A nanobody against 4a-hydroxytetrahydrobiopterin dehydratase

Charged side chains hold tightly to water, while oily ones shed it readily, and a binder must cover both kinds at this site on 4a-hydroxytetrahydrobiopterin dehydratase from a Flavobacteriaceae bacterium. Its helices, strands and loops mix glutamates with aromatic and aliphatic residues. All structures here are computed models, and the binding outcomes are predictions drawn from them, not measurements.

Target sequence: MTLYTSNTYAIALEEAAEHWHWLNGALNAEFLFLDFKEAFAFMQQVANLAENHQHHPDWQNIYNKVQIRLHTHDQKAVTDLDIELAKSISALYEKLISAKI

Starting nanobody: EVQLVESGGGLVQAGGSLRLSCAASGSISTYLASRWYRQAPGKQRELVASISDTGIIYYVDSVKGRFTISRDNAENTLYLQMNSLKPEDTAVYYCWDRRYGRGPFIYWGQGTQVTVSS

Co-folded model of the target and the binder:
Amino acid sequence: MTLYTSNTYAIALEEAAEHWHWLNGALNAEFLFLDFKEAFAFMQQVANLAENHQHHPDWQNIYNKVQIRLHTHDQKAVTDLDIELAKSISALYEKLISAKI
Amino acid sequence: EVQLVESGGGLVQAGGSLRLSCAASGSISTYLASRWYRQAPGKQRELVASISDTGIIYYVDSVKGRFTISRDNAENTLYLQMNSLKPEDTAVYYCWDRRYGRGPFIYWGQGTQVTVSS
């Protein structure tokens, strides 16, 4: 299990890095949608990803905004689990915004 | 609404340098990210580099150390400095913007040709 830092997380995320930033020892992202229905649909799909990864976000939704915070609680760190889930979430988001075009 | 116009492409010998520019005009939408893509003849368009609104940068392995992406936010202009060019870098280069307004918007430039001769 690799532990990540504010200097190493972005390289590990590769192209997904544009969505995530380091804040208080965690990966953080904010995803904006047209309305609540689109935001909630995204969250339902993220929930499926989280179950498949067996790793779950600390997150919230405010109308059209979904805020996601990832870290590995029992390691008190960002680990490979956070990186892999972040990549999956970003790929999902990219697919959703591409379909609208 | 937003128009992206690339410039700076051309013919250059291997080992040379070019600087591509992409000027954004028209819009009022919130900037989220910019990317450079390229497409060689007969190949699929591929990501080259990206830069986020917070300055996080990514490069594909084939250009790391040779290419530098940057953005002048005040001028709404994206750049790609291409050094140590190789014939395999020959492609049409496209700029790409993601912006937020009435939903997420993606904008493409028209492309600029880069040809690297041996």

Numbering runs sequentially along each chain, not by an antibody scheme. Each mutant is built on and compared with the working design, the best one so far.

What does Arg98Lys/Arg102Lys do in CDR3, where Arg98 forms a salt bridge with target Glu18 and Arg102 grazes target Leu34? Computed binding goes down sharply, and the starting design stays. The mutant has no reliable modeled position on the target. Lysine keeps the charge, so arginine's reach or its broad hydrogen-bonding tip may matter, though neither mutation is tested alone.

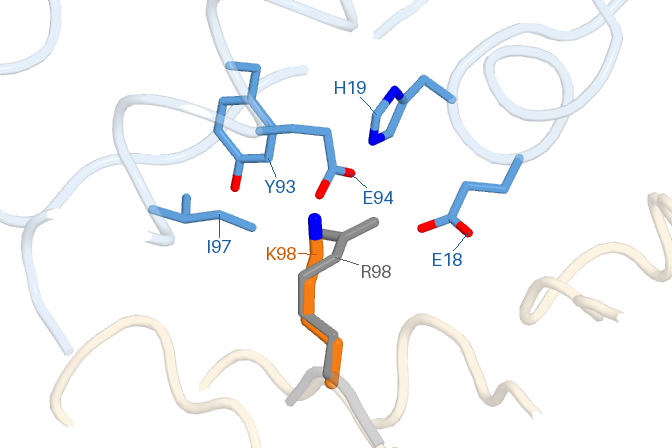
Arg98Lys laid onto the earlier design's pose, with the old side chain gray, the new one orange and target residues, including Glu18, Tyr93 and Glu94, blue. Throughout, dashed lines are the polar contacts of just the one model drawn; only those that persist from model to model count as bonds in the text.

Ala33 in CDR1 lightly brushes target Glu18. How does Ala33Val fare? It is computed to be strongly unfavorable and is dropped. No trustworthy complex emerges, possibly because valine's branched side chain crowds the glutamate.

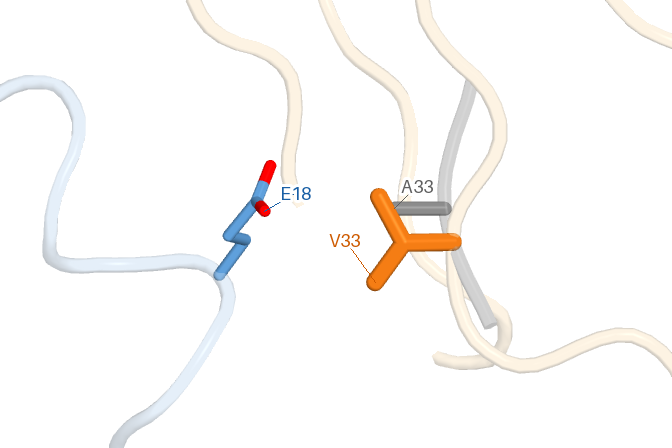
Ala33Val beside target Glu18.

Thr54 in CDR2 makes no lasting contact with the target. What follows from Thr54His? It is predicted to improve binding greatly and enters the working design. His54 rests against target His21, suggesting that the ring reaches a surface threonine cannot. Elsewhere, binder Ala33 settles against target Glu18, while binder Ile106 loses contact with target Ile97.

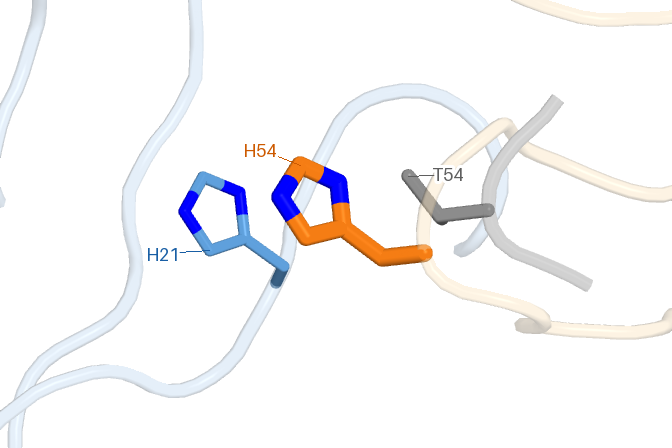
Thr54His beside target His21.

What happens with Ile56Tyr, which replaces a CDR2 side chain lying against target Ala17? Computed binding falls steeply, so Ile56 stays. The tyrosine keeps that contact, reaches target Ala10 and hydrogen-bonds to the backbone of target Glu14, while binder Trp108 meets target Ile101. These added contacts do not explain the loss.

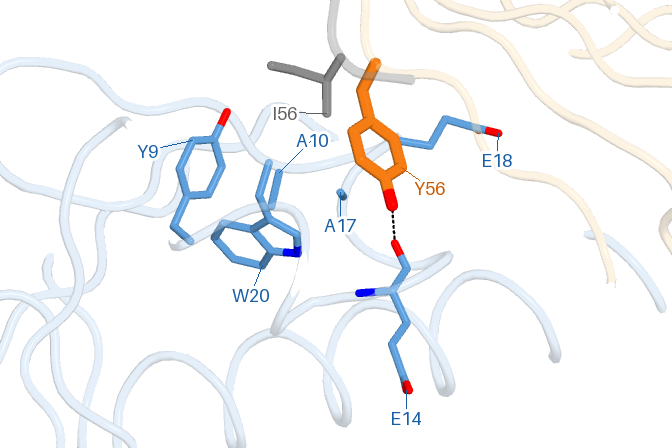
Ile56Tyr among target residues including Ala10, Glu14 and Ala17.

Tyr58 in CDR2 lies across target Glu14 and Glu15. Does removing its hydroxyl with Tyr58Phe matter? Predicted binding is essentially unchanged, and the working design keeps tyrosine. Phenylalanine covers the same glutamates, so the ring probably supplies the useful contact.

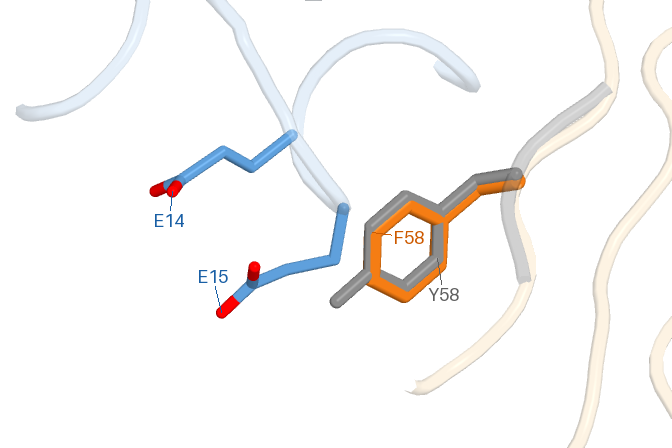
Tyr58Phe with target Glu14 and Glu15.

The binder's Leu32, in CDR1, just reaches the target's own Leu32, and binder His54 leans on target His21. What comes of Leu32Ile/His54Ser? The pair is predicted to impair binding severely and is set aside. No dependable binding mode is found. Losing the histidine contact is a plausible cause, but this mutant cannot separate the two changes.

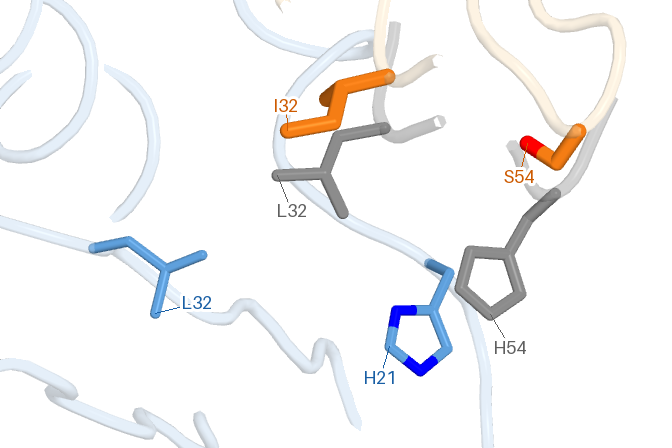
Leu32Ile/His54Ser with the target's His21 and Leu32.

How does Tyr100Phe affect the design, given that this CDR3 tyrosine sits against target Leu32 and Lys65? Computed binding holds about level, and the mutation is not adopted. Phe100 keeps the leucine contact but not the lysine one. Binder Arg98 gains a hydrogen bond to target Tyr93, and binder Ile106 regains target Ile97. The hydroxyl seems dispensable, or the small gains and losses cancel.

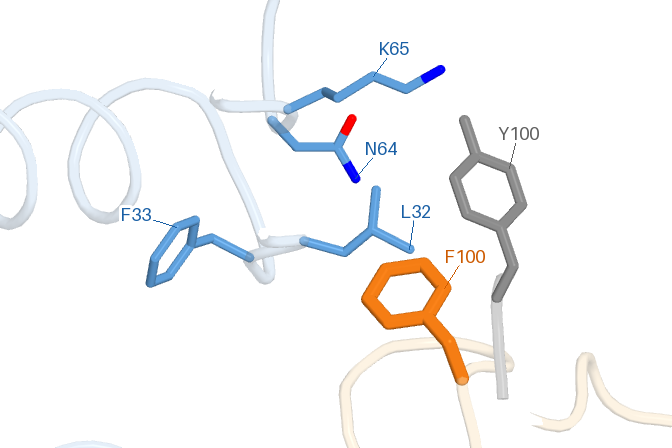
Tyr100Phe with target Leu32, Phe33, Asn64 and Lys65.

What does His54Ser do alone, replacing the ring that touches target His21? It is computed to be highly unfavorable, and His54 remains. Serine, like the original threonine, makes no steady contact with the target. Both short hydroxyl side chains thus fall well behind histidine, which supports a role for contact between the two rings.

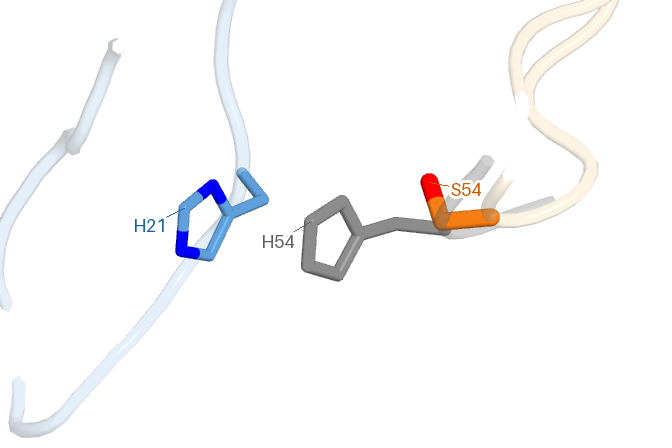
His54Ser beside target His21.

Binder Ile56 touches target Ala17, Tyr58 covers target Glu14 and Glu15, and Tyr100 meets target Leu32 and Lys65. Where does Ile56Tyr/Tyr58Phe/Tyr100His lead? Computed binding goes down, and none of the three is kept. Tyr56 again contacts target Ala10, Ala17 and the Glu14 backbone, and Phe58 stays on both glutamates. His100 touches target Leu32 and hydrogen-bonds to target Glu30, while binder Phe105 loses target Leu34. Ile56Tyr is the likeliest cause, given its result alone, but the share of Tyr100His is unknown.

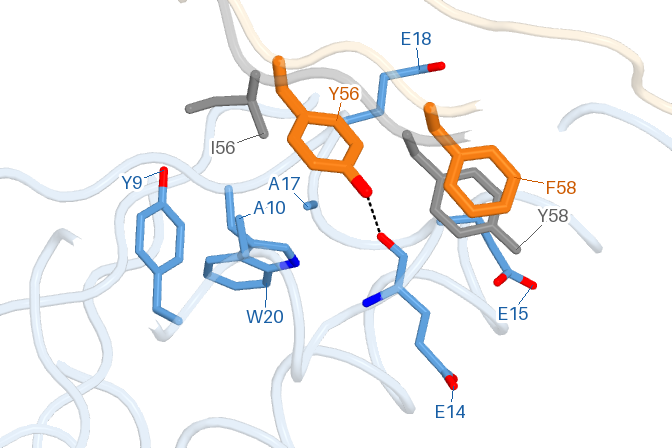
Ile56Tyr/Tyr58Phe with target residues including Ala10, Glu14, Glu15 and Ala17.

Pro104 in CDR3 has no stable target contact, whereas Tyr58 lies on target Glu14 and Glu15, and Tyr100 on target Leu32 and Lys65. What is the effect of Tyr58Phe/Tyr100Phe/Pro104Tyr? The combination is computed to be favorable, and all three mutations join the working design.

The nanobody shifts on the target. Tyr104 nestles against target Phe33, Leu34, Ile97 and Lys100, and hydrogen-bonds to the target's Glu38 and Leu34 backbone. Phe100 now spans target Leu32, Phe33 and Leu34, and Phe58 keeps its glutamates. Binder Arg98 trades contact with target Tyr93 for a salt bridge to Glu94, binder Ile106 meets target Ile101, and binder Phe105 leaves target Phe33 and Leu34. Since each phenylalanine mutation is neutral alone, Tyr104 probably drives the gain, offering a ring to the oily patch and polar groups to its edge. It is not tested alone, however, and may depend on its companions.

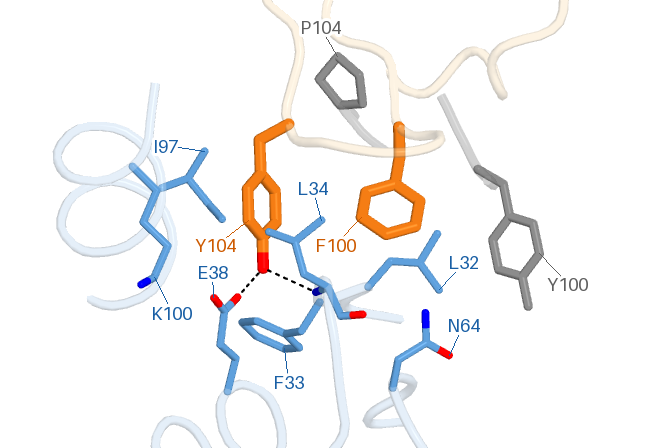
Tyr100Phe/Pro104Tyr with target residues including Leu32, Phe33, Leu34, Glu38, Ile97 and Lys100.

What about Phe58Leu/Gly103Trp, where Phe58 covers target Glu14 and Glu15 and Gly103 in CDR3 skims target Leu34? Computed binding drops a long way, and the mutant is discarded. Its placement is too uncertain to read contacts from. Tryptophan may crowd the loop or deny it a shape that glycine allows, though losing the ring at position 58 could also contribute.

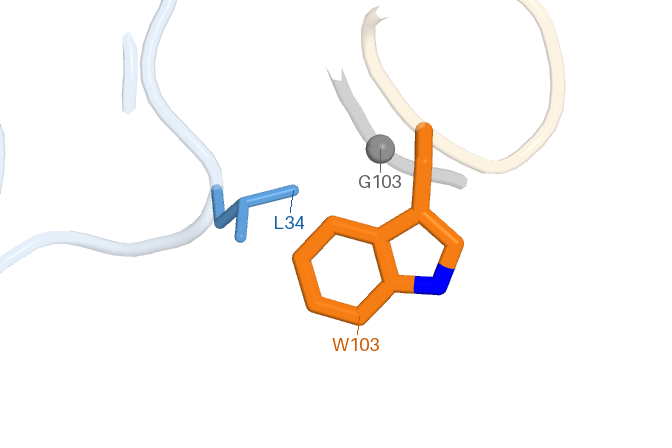
Gly103Trp laid onto the earlier design's pose, beside target Leu34.

Arg35 in CDR1 forms salt bridges with target Glu18 and Glu94, and binder Ile56 now touches target Ala17 and His21. How does Arg35Gly/Ile56Leu turn out? It is predicted to impair binding greatly and is not carried forward. The complex cannot be modeled with confidence. Removing a positive partner for the glutamates is a likely cost, but leucine's different branching cannot be ruled out.

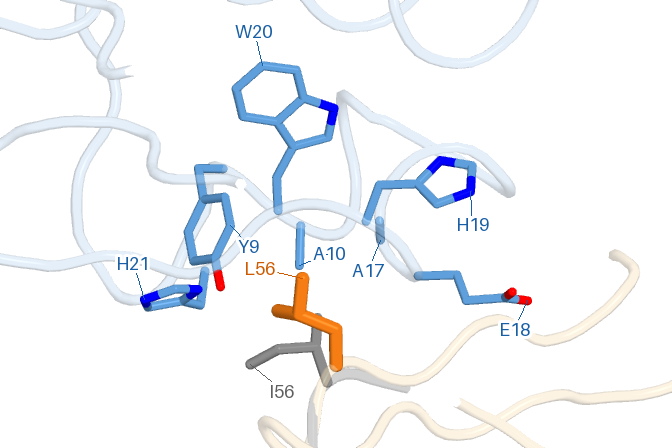
Ile56Leu laid onto the earlier design's pose, with target residues including Ala17 and His21.

In CDR2, Ser50 grazes target Glu18, Ile56 contacts target Ala17 and His21, and Phe58 rests on target Glu14 and Glu15. What does Ser50Arg/Ile56Leu/Phe58Tyr bring? It is computed to be very unfavorable, leaving the working design as it is. No convincing arrangement on the target is found. Although arginine complements glutamate in charge, it may be too bulky where binder Arg35 and Arg98 already converge. The other two mutations may share responsibility.

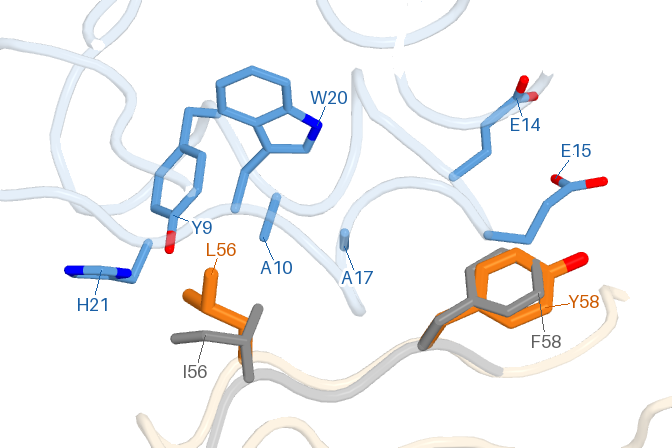
Ile56Leu/Phe58Tyr laid onto the earlier design's pose, with target residues including Glu14, Glu15, Ala17 and His21.

With binder Ala33 now seated against target Glu18, what does Ala33Val do in this background? Computed binding again goes down sharply, and alanine stays. Valine still contacts the glutamate, and binder Ser50 gains a hydrogen bond to it, so the contacts alone do not account for the loss. The same result in two backgrounds suggests that this position has little room to spare.

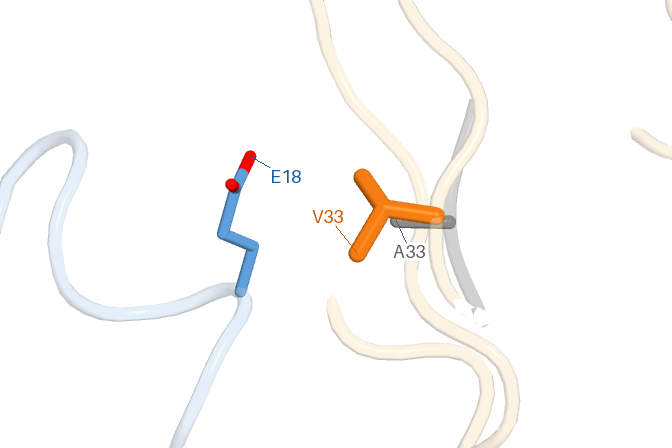
Ala33Val with target Glu18.

Binder Arg35 pairs with target Glu18 and Glu94, while binder Ser50 only brushes Glu18. What results from Arg35Asn/Ser50Thr? The mutant is predicted to impair binding heavily and is rejected. It yields no reliable complex. Short, neutral asparagine cannot replace the salt bridges, a likely explanation that also fits the glycine mutant, although Arg35 is never changed alone.

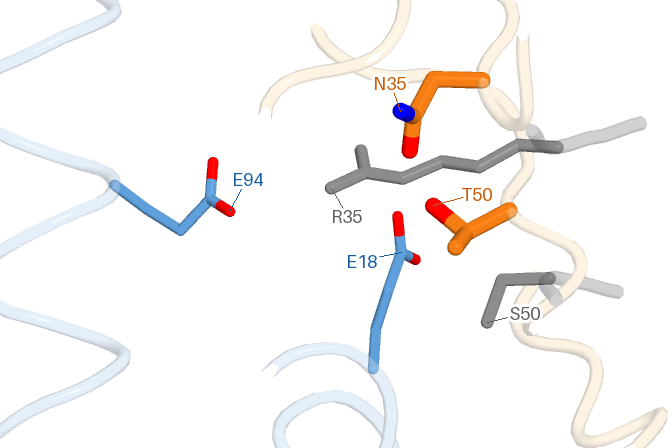
Arg35Asn/Ser50Thr with target Glu18 and Glu94.

Neither Ser29 in CDR1 nor Asp53 in CDR2 is in steady contact with the target. What does Ser29Phe/Asp53Ser do? Computed binding goes up, and both mutations are kept. Neither new residue makes a steady contact, so direct interactions do not explain the gain. Removing a negative charge may ease repulsion from this acidic site, or the loops may be better shaped, but neither mutation can be credited separately.

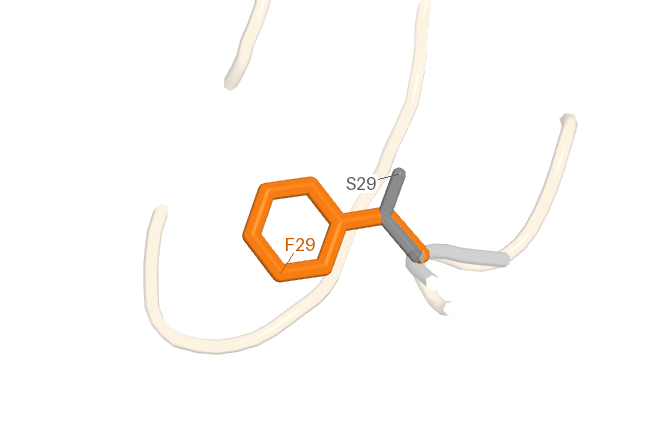
Ser29Phe, with no target residue close enough to be drawn.

The best design overall carries Ser29Phe/Asp53Ser/Thr54His/Tyr58Phe/Tyr100Phe/Pro104Tyr. It is predicted to bind far better than the starting nanobody, and its interface is modeled with confidence.

Final sequence: EVQLVESGGGLVQAGGSLRLSCAASGSIFTYLASRWYRQAPGKQRELVASISSHGIIFYVDSVKGRFTISRDNAENTLYLQMNSLKPEDTAVYYCWDRRFGRGYFIYWGQGTQVTVSS

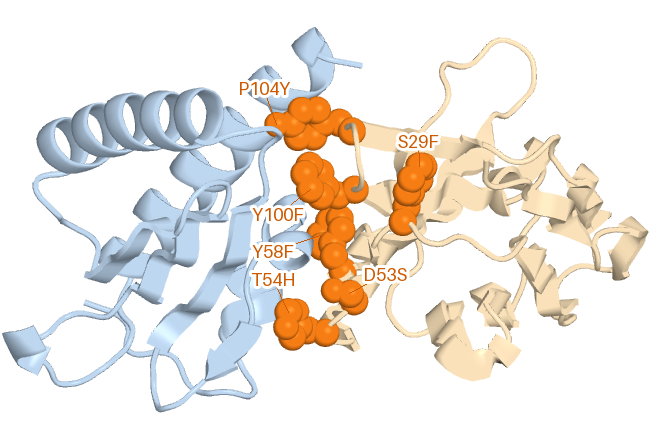
The whole final complex, with the target pale blue, the binder pale orange and side chains that differ from the start as orange spheres.

For this target, the predictions favor arginines at binder positions 35 and 98, each paired with target Glu18 and Glu94, and small neighbors around Glu18: binder Ala33, Ser50 and Ser52. They favor aromatic rings over the target's Leu32, Phe33 and Leu34, with phenylalanine at binder position 100 and a tyrosine at 104 that also hydrogen-bonds to target Glu38. Binder Ile106 adds nonpolar contact with target Ile101. In CDR2, they favor histidine at 54 against target His21, isoleucine at 56 against target Ala17 and His21, and an aromatic ring at 58 across target Glu14 and Glu15.

The predictions argue most directly against valine at binder position 33, a short hydroxyl side chain at 54 and tyrosine at 56. With less certainty, because these changes appear only in combinations, they also discourage replacing Arg35 or Arg98, using leucine at 56, and adding bulk at 50 or 103.